# A nanobody against the HTH marR-type domain-containing protein from Leuconostoc

Target, HTH marR-type domain-containing protein (the sequence may be one domain of it): MDKIEKLRYLTKAVDLEGEKQFAQLLSSEDITPTQNEVLKILDRYGSLSISEVGDLLICGSDNPSRVVQRLLLKNLIIKEKNGSDSRKTNLVLTELGKQTLNKTTIIENQFNHQIAQNFENTIAIDKLIDIFTKQISGSKTLQQISTREL

Starting binder, a nanobody, with both chains numbered sequentially: QVQLVESVGGLVQPGDSLRLSCAASGPDSRIFISAWFRQVPGKEREFVSHININGRAEYADSVEGRFTISRDSAKRTVYLQMNTLAPEDTAAYYCAAMIRLRLRLRRPENYDSWGQGTLVTVSS

Modelled complex:
């Protein structure tokens, strides 16, 4: 009982402190983790509506319009006409958006490497992934993680 | 609705190159992702490559560096340039299109339209 409660609080703390650290690392490129997630999604699919981006977001998914507006103001993404339906607006990366994503990918790889060092010679990461996957089995969030091939 | 036709296959020697094409016809539906899969008889279809509307491509590890996917938007055609072919590349090659936004890009079941397949044989 006591160990399980401690594990729950540590898991939450790792998530909260990890988000702070990742956001600090990304600040060099003047974007937030959620903004970076939008760039990654658009890079993967090429052209998506705001609602389609929102369906794929894991971080801050309740407010995709605000994140998109910030990226538009930064000229990291632009609106593109949807052929026959002018009410539907598609979003695409700009060249600046692609260049920014290239830099933030390096930052994210460094962040993931720091996390991986904590598991070196201690626990099989695959076993931990299996445990967490079981804990959130059937959730929308797990489906979104699987969708992005994370 | 959207119809895909692969136009080239053949018998080649190890080390040869071959280019496959896949032309889309029918309704002007949005294609989120175009892809190539291949199938050896008795095995499941395996991912080869995919490309989005902006030209961003990904490859299976077994073909990366040897194969190149590309697209021509004006012709609604996707190409697979296969270089340094080996006997292990012998398979039926299928092009596929994702019309409905689906989640896993390397899973055949997430593609809505398929070509009939074209055979590539590399001599052993």
């Amino acid at each position: 009982m006591d160990k399980i409660e401690k594990l729950r609080y540590l898991t939450k703390a790792v998530d909260l402190e990890g988000e702070k650290q990742f956001a600090q690392l990304l600040s060099s490129e003047d974007i937030t983790p959620t903004q970076n997630e939008v760039l990654k999604i658009l890079d993967r699919y090429g052209s998506l509506s705001i609602s389609e981006v929102g369906d794929l977001l894991i971080c801050g998914s309740d407010n995709p319009s605000r994140v998109v507006q910030r990226l538009l103001l930064k000229n990291l993404i632009i609106k593109e006409k949807n052929g026959s339906d002018s009410r539907k607006t598609n979003l695409v990366l700009t060249e600046l958006g692609k260049q920014t994503l290239n830099k933030t990918t390096i930052i994210e790889n460094q962040f993931n490497h720091q996390i991986a060092q904590n598991f070196e010679n201690t626990i099989a990461i695959d076993k931990l992934i299996d445990i967490f996957t079981k804990q959130i089995s059937g959730s929308k969030t797990l489906q979104q993680i699987s969708t992005r091939e994370l | 609705q959207v119809q895909l036709v692969e136009s080239v296959g053949g018998l080649v020697q190890p080390g040869d190159s071959l280019r496959l094409s896949c032309a889309a016809s029918g309704p002007d539906s949005r294609i989120f992702i175009s892809a190539w899969f291949r199938q050896v008889p008795g095995k499941e279809r395996e991912f080869v490559s995919h490309i989005n509307i902006n030209g961003r491509a990904e490859y299976a590890d077994s073909v990366e560096g040897r194969f190149t996917i590309s697209r021509d938007s004006a012709k609604r055609t996707v190409y697979l340039q296969m270089n340094t072919l080996a006997p292990e590349d012998t398979a039926a090659y299928y092009c596929a299109a994702m019309i409905r936004l689906r989640l896993r890009l390397r899973r055949p079941e997430n593609y809505d339209s398929w070509g009939q397949g074209t055979l590539v044989t590399v001599s052993s």

Everything said here about structure and binding comes from computer models, and no experiment has yet tested any of it.

## The CDR2 loop

The first mutant carries N52T+N54F, both in the binder's CDR2. One mutation keeps a small polar side chain, while the other swaps a polar one for a large aromatic ring. Does the starting design, which is the first reference, gain from them?

Result: computed binding goes down, and the starting design stays the reference. Neither the old residues nor the new ones can be placed against the target with any confidence, so the contacts cannot say why.

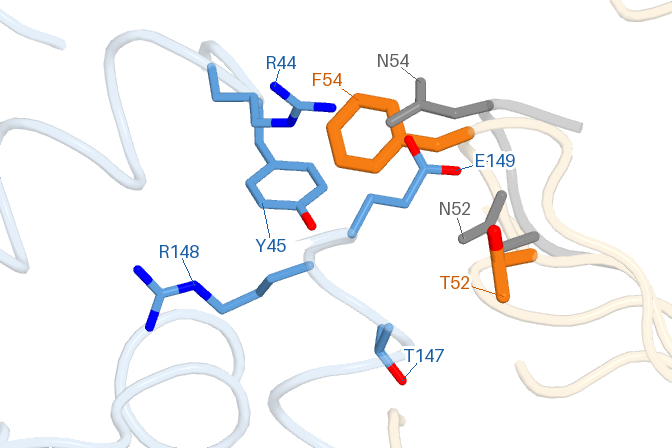
Close-up of N52T+N54F, with the old side chains in gray, the new ones in orange and the target's residues in blue, including R44, Y45 and E149; the old binder is laid onto the new pose. Throughout, dashed lines are the polar contacts of just the one model drawn; only those that persist from model to model count as bonds in the text.

## CDR1 and CDR3 near the target's Y45 to S47

Now S29G in CDR1 is joined by L101N in CDR3. What might happen when a greasy leucine becomes a polar asparagine?

Result: the mutant is predicted to bind far more tightly, and S29G+L101N become part of the reference. There is no reliable earlier pose to compare with, but there is now a confident one. In it, the side chain of N101 hydrogen-bonds to the backbone of the target's S47 and to the target's E52, while G29 has no steady contact. Asparagine can form hydrogen bonds that leucine's side chain cannot, which probably helps, though the two mutations are not tested apart.

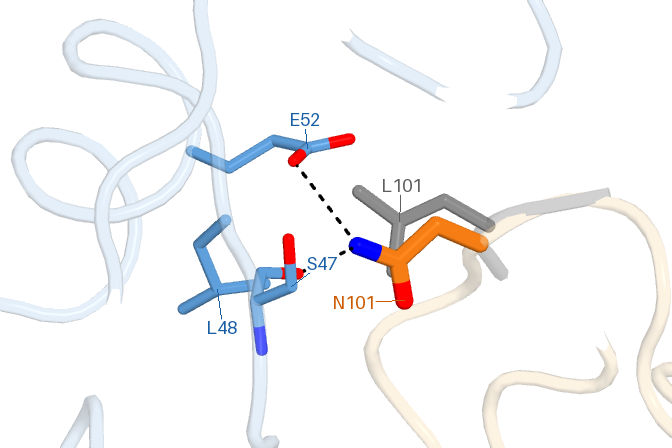
Close-up of L101N beside the target's S47, L48 and E52, with the old binder laid onto the new pose.

The next mutant combines F32N in CDR1 with R104N in CDR3. F32 rests against the target's S47, and R104 hydrogen-bonds to the target's S146 and packs on its T147. Can asparagine do better at either place?

Result: the modelled interface improves plainly, and F32N+R104N join the reference. N32 now hydrogen-bonds through its side chain to the backbone of the target's Y45 and S47, and packs on G46 and S47. N104 keeps only a faint touch on T147. Elsewhere, N52 gains packing on G46, and N54 gains hydrogen bonds to the backbone of L42 and D43. R30 loses its hydrogen bond to S47, and the backbones of L105 and R106 lose theirs to E149. The polar group on N32 is a likely contributor, but the pair shares the credit.

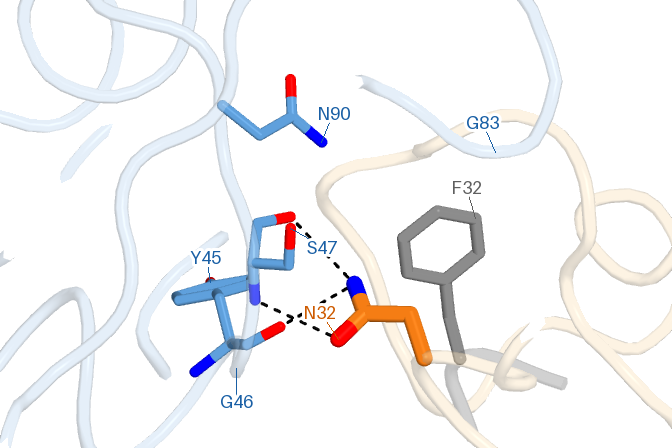
Close-up of F32N near the target's Y45, G46 and S47.

Is there room for tyrosine here? The mutant N32Y+I53S+N54Y puts one in CDR1 and another in CDR2, and replaces an isoleucine between them with serine.

Result: the calculation strongly disfavors it, so the reference is unchanged. In the reference, N32 bonds to the backbone of the target's Y45 and S47, I53 packs on G46 and V92, and N54 bonds to the backbone of L42 and D43 while packing on K98. The mutant has no trustworthy pose, so what replaces those contacts is unknown, and the three mutations cannot be separated.

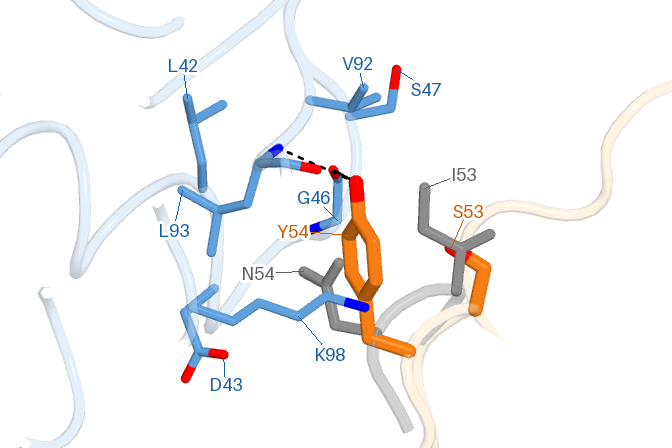
Close-up of I53S+N54Y near the target's L42, D43, G46 and K98.

## The tip of CDR3 and the target's far end

The next mutant is S34T+N104R+R106K. It restores arginine at position 104, trades arginine for lysine at 106, and adds a methyl group at 34 in CDR1. Does the long charged side chain earn its place?

Result: computed binding goes up by a plain margin, and all three mutations are carried into the reference. R104 again hydrogen-bonds to the target's S146 and packs on T147, probably because it is longer than asparagine. K106 still packs on E149 and still sits near R44, a like charge, but the salt bridge R106 had with E149 is absent. Position 34 has no steady target contact before or after. Also gone is the closeness of the binder's E58 to the target's E149, another pair of like charges. Which change matters most is not isolated.

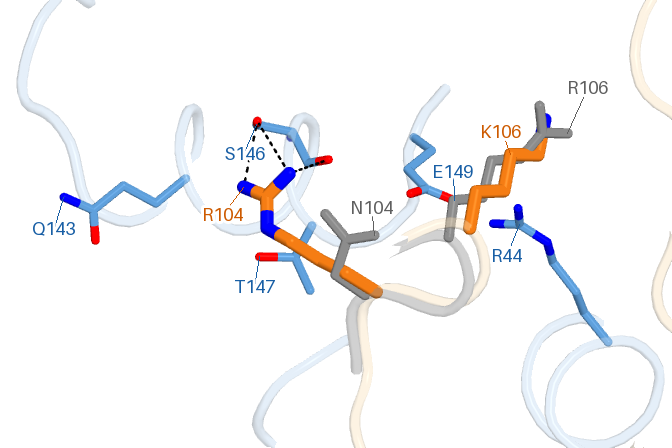
Close-up of N104R+R106K near the target's R44, S146, T147 and E149.

If CDR3 is rich in arginine and leucine, what follows from R104L+L105D, which removes a charge at one position and adds the opposite charge at the next?

Result: the mutant is predicted to be very harmful, and the reference stands. L104 loses the hydrogen bond to the target's S146 and only grazes T147. L105 had packed on the target's R44 and Y45; D105 forms a salt bridge with R44 instead. K106 gains a salt bridge with E149, yet N32 loses its packing on S47, N101 its packing on E52, and L103 its backbone hydrogen bond to Y45. Perhaps the new charge pairs do not repay the lost greasy contact with Y45.

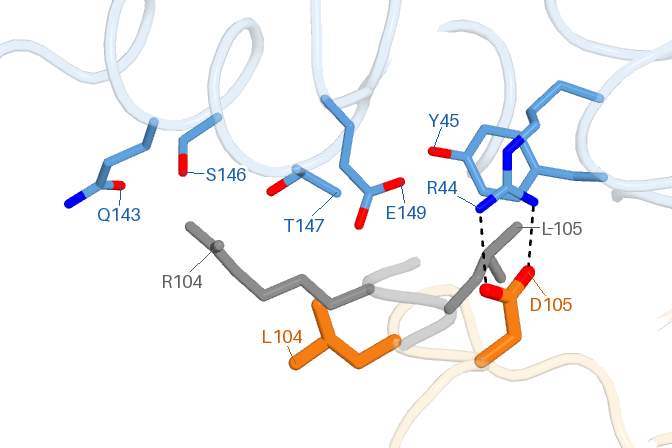
Close-up of R104L+L105D near the target's R44, Y45, S146 and T147.

What if the arginines at 56 in CDR2 and 104 in CDR3 both give way, in R56Y+R104S?

Result: this mutant is predicted to be harmless, about level with the reference, which is kept. R56 forms a salt bridge with the target's D43 and packs on R44; Y56 loses the charge pair but packs on both residues. S104 merely brushes T147, without the bond to S146, while K106 gains a salt bridge with E149. The broad ring of Y56 may make up for some of the missing charge.

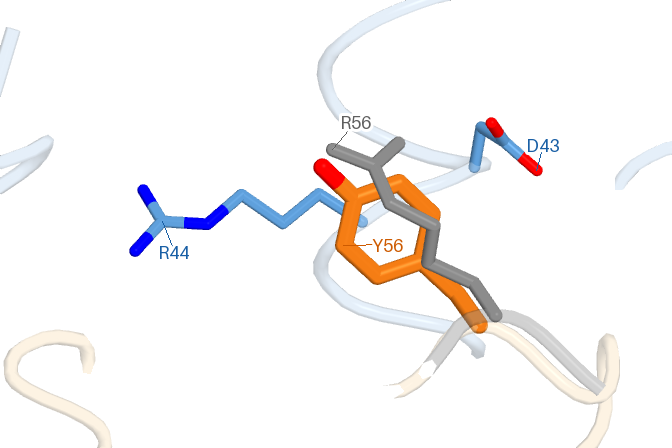
Close-up of R56Y beside the target's D43 and R44.

## All three loops around the target's D43 to L56

Can larger or greasier side chains be spread over all three loops? The mutant N32Y+R56L+L103F tries one in each.

Result: the modelled interface deteriorates badly, and the reference remains. What is at stake is N32's bonding to the backbone of the target's Y45 and S47, R56's salt bridge with D43, and L103's packing on Y45 and L56 together with its own backbone hydrogen bond to Y45. No dependable pose emerges for the mutant, so the contacts leave the cause open.

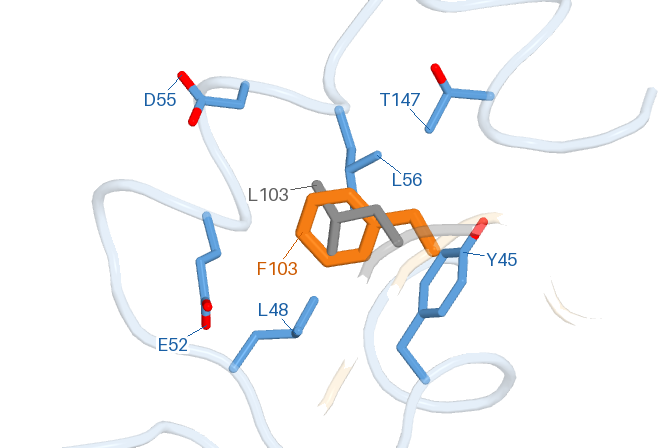
Close-up of L103F near the target's Y45, E52 and L56.

Glutamine carries the same amide group as asparagine on a longer chain. Is it a fair substitute in I53T+N54Q, both in CDR2?

Result: computed binding goes down sharply, so neither mutation is kept. Q54 hydrogen-bonds to the target's K98 but loses N54's bonds to the backbone of L42 and D43. T53 has no steady contact where I53 packed on G46. In CDR1, N32 also loses its hydrogen bonds to the backbone of Y45 and S47, while the backbones of L105 and K106 gain bonds to E149. The extra length of glutamine probably spoils N54's placement, though I53T may share the blame.

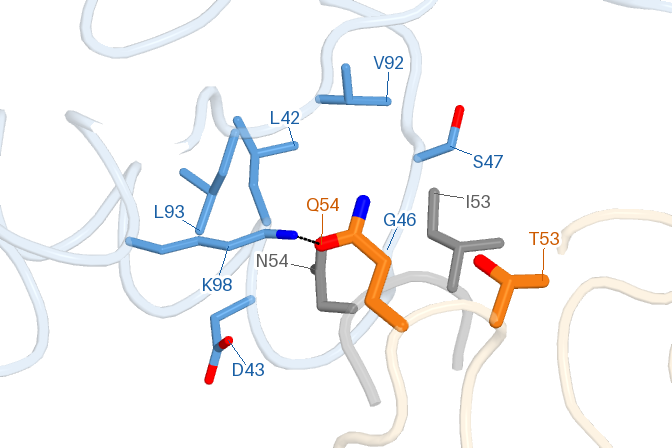
Close-up of I53T+N54Q near the target's L42, D43, G46 and K98.

How much depends on I33, which just reaches the target's Y45 from CDR1? The mutant I33M+R104N tests a longer greasy side chain there, with asparagine back at 104.

Result: the calculation sees essentially no change, and the reference stays put. M33 lightly touches the target's R44 and Y45. N104 loses the bond to S146 and skims T147 and E149. K106 gains a salt bridge with E149, although the binder's E58 again comes close to that same acid, and N52 loses its packing on G46. These gains and losses may roughly cancel.

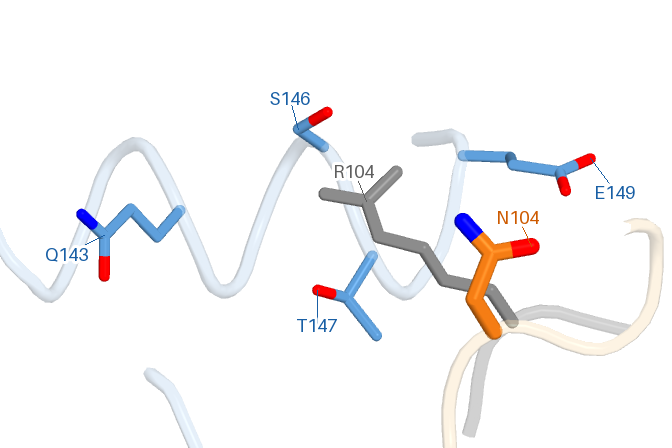
Close-up of R104N near the target's S146, T147 and E149.

And a shorter greasy side chain? I33V+I99V trims one carbon from CDR1 and one from CDR3.

Result: the mutant is predicted to bind much more weakly and is set aside. The light touches of I33 on the target's Y45 and I99 on S84 vanish. More strikingly, N32 loses its hydrogen bonds to the backbone of Y45 and S47, along with its packing on S47. New packing of L103 on T147, and backbone bonds from L105 and K106 to E149, do not rescue the prediction. The smaller side chains may support the loops less well, but the direct contacts are too slight to settle it.

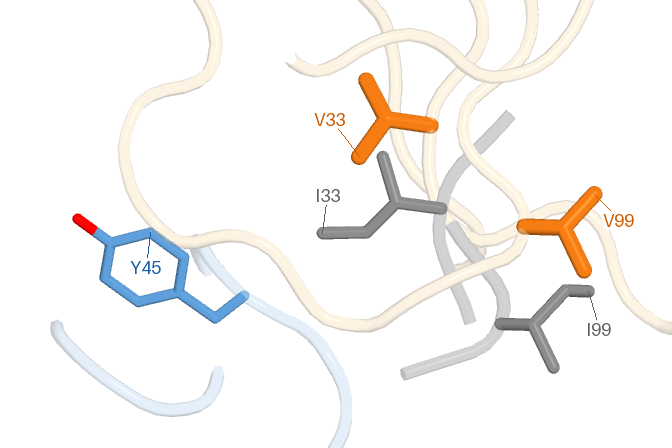
Close-up of I33V+I99V near the target's Y45.

## Charges and bulk around the target's R44

E58 in CDR2 packs on the target's R44 and forms a salt bridge with it. L105 in CDR3 packs on R44 as well, and on Y45. What becomes of this corner in E58Y+L105S?

Result: it is strongly disfavored by the calculation, and the reference holds. The mutant's pose cannot be relied on, so no new contacts can be described. Tyrosine lacks the negative charge that pairs with R44, which is a plausible part of the loss, as is the removal of leucine's greasy surface.

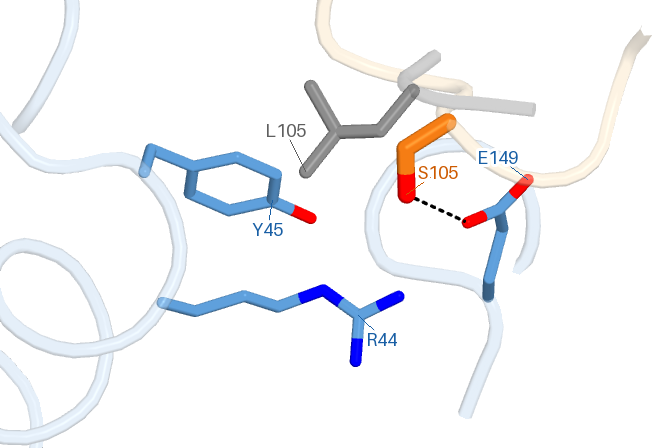
Close-up of L105S near the target's R44, Y45 and E149.

Suppose charges are redrawn across CDR1 and CDR2 together, with R30Y+N52D+E58S. Does the interface tolerate it?

Result: predicted binding falls by a large margin, and nothing is carried forward. In the reference, R30 forms a salt bridge with the target's E80, N52 hydrogen-bonds to the backbone of D43 and R44 and packs on G46, and E58 pairs with R44. The mutant yields no reliable pose. Losing the charges of R30 and E58 probably hurts, but their shares are unknown.

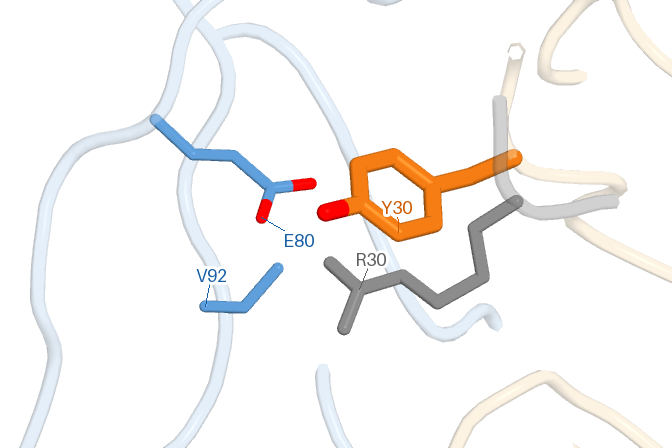
Close-up of R30Y near the target's E80 and V92, with the mutant laid onto the earlier design's pose.

Would two tryptophans in CDR2 gain more surface than they cost? That is the question for N54W+R56W.

Result: the mutant is predicted to be severely harmful, and the reference survives. It gives up N54's hydrogen bonds to the backbone of the target's L42 and D43, and R56's salt bridge with D43, with no confident pose to show what takes their place. Tryptophan is far bulkier than asparagine, so crowding at 54 is a reasonable suspicion.

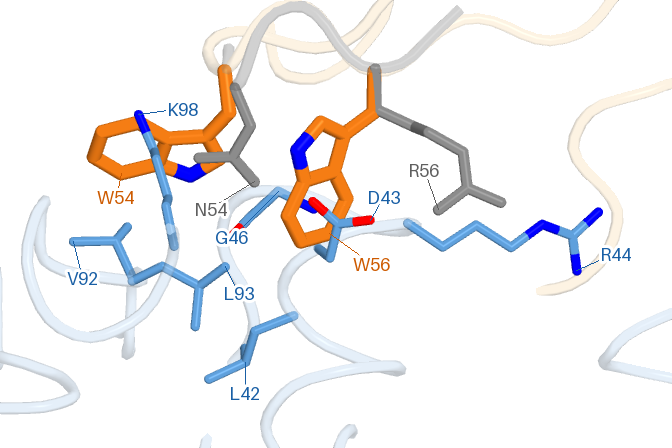
Close-up of N54W+R56W near the target's L42, D43, R44 and K98, with the mutant laid onto the earlier design's pose.

Is keeping the negative charge at 58 enough? E58D+R104G shortens that side chain and strips the one at 104.

Result: computed binding drops steeply, so E58 and R104 both stay. D58 keeps the salt bridge with the target's R44 but not the packing on it, probably because aspartate is shorter. G104 has only a trace of contact with T147 and no bond to S146. N54 loses its bond to the backbone of D43, while N101 gains packing on L48. The two mutations remain entangled.

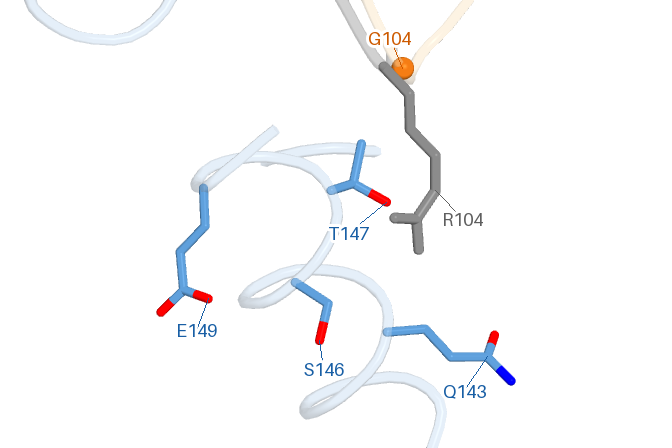
Close-up of R104G near the target's S146, T147 and E149.

## CDR3 and its neighbors across the target's helices and strands

Can CDR3 find new partners through N101D+L103Y?

Result: the mutant is predicted to bind more weakly, by a plain margin, and is not adopted. New contacts are plentiful: D101 forms a salt bridge with the target's K88 and hydrogen bonds to N82 and N90, while Y103 hydrogen-bonds to D55 and packs on E52, L56 and T147. Yet N101's bonds to E52 and to the backbone of S47 are gone, as are L103's packing on Y45 and its backbone bond there. D101 also sits near E52, and repulsion between these acids may be part of the cost.

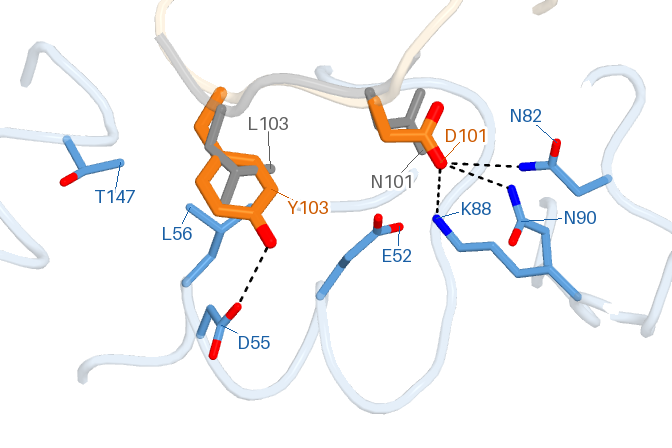
Close-up of N101D+L103Y near the target's E52, D55, K88 and N90.

Does it matter which positive residue sits at 30, and whether 106 is charged at all? The mutant is R30K+K106Y.

Result: computed binding goes down plainly, and the reference is retained. K30 barely meets the target's E80, where R30 forms a salt bridge. Y106 hydrogen-bonds to R44 and still packs on E149, so that side looks no poorer. Lysine keeps the charge but may not place it as well as arginine does.

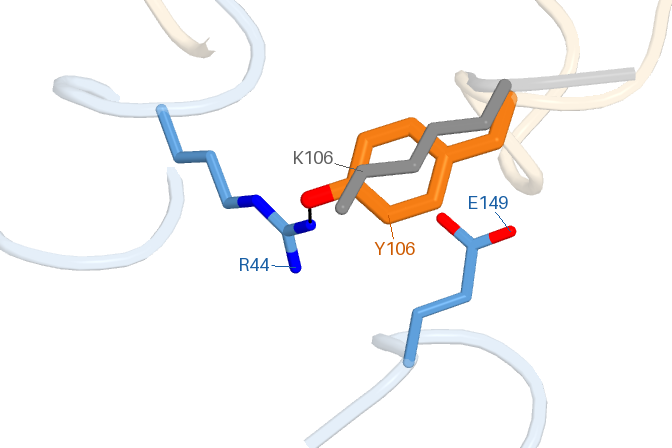
Close-up of K106Y near the target's R44 and E149.

Finally, I53S in CDR2 is paired with L105H in CDR3. Can histidine stand in for leucine while serine replaces isoleucine?

Result: the modelled interface deteriorates greatly, and the reference is unchanged. H105 still packs on the target's R44 and Y45, and its backbone gains a hydrogen bond to E149. S53, however, loses the packing on G46, and the whole pose shifts: R30 gives up its salt bridge with E80, and N32 its bonds to the backbone of Y45 and S47. Serine offers little greasy surface, which may be one cause of the loss.

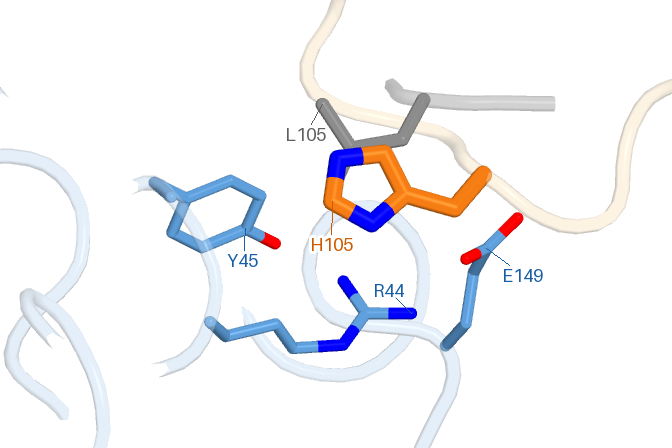
Close-up of L105H near the target's R44, Y45 and E149.

The overall best is therefore the reference set by S34T+N104R+R106K. Relative to the start it carries S29G, F32N, S34T, L101N and R106K, with R104 as it was originally, and its predicted binding is far better: QVQLVESVGGLVQPGDSLRLSCAASGPDGRINITAWFRQVPGKEREFVSHININGRAEYADSVEGRFTISRDSAKRTVYLQMNTLAPEDTAAYYCAAMIRNRLRLKRPENYDSWGQGTLVTVSS

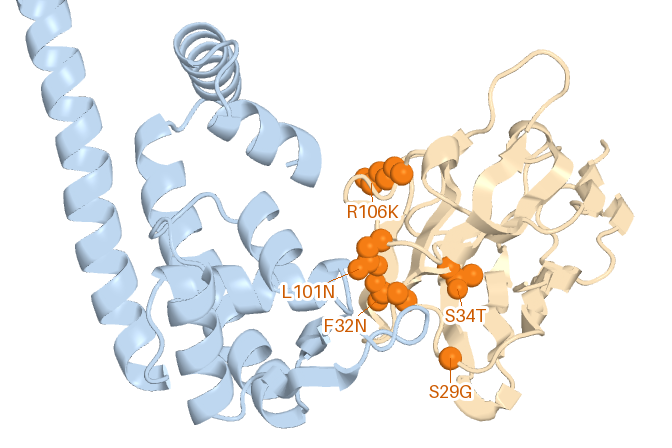
The whole final complex, with the target in pale blue, the binder in pale orange and the side chains that differ from the start as orange spheres.

## What this target wants from a binder

The predictions favor small polar side chains facing the target's L42 to S47 stretch. Asparagines at 32, 52, 54 and 101 hydrogen-bond to its exposed backbone, and every replacement tried for them in the posed designs belongs to a losing mutant. Aromatics at 32 and 54 are best avoided, as is the longer glutamine at 54.

Around these, charges should match. Arginine at 30 suits E80, and glutamate at 58 suits R44; even lysine and aspartate, which keep the charge, appear only in losing mutants. Position 56 is more forgiving, since tyrosine is harmless there alongside R104S, while leucine and tryptophan appear in losing company.

Greasy side chains belong at 53, 103 and 105, against G46, Y45, L56 and R44. Polar replacements at 53 and 105 always accompany large predicted losses, and aromatics at 103 do no better. Position 104 is less strict: arginine reaches S146 and T147, but asparagine and serine are each tolerated in one pairing.

Most of these mutations are tested in company, so each lesson is a lean rather than a proof. The safest course the predictions suggest is to keep the asparagines and the paired charges, and to test changes singly.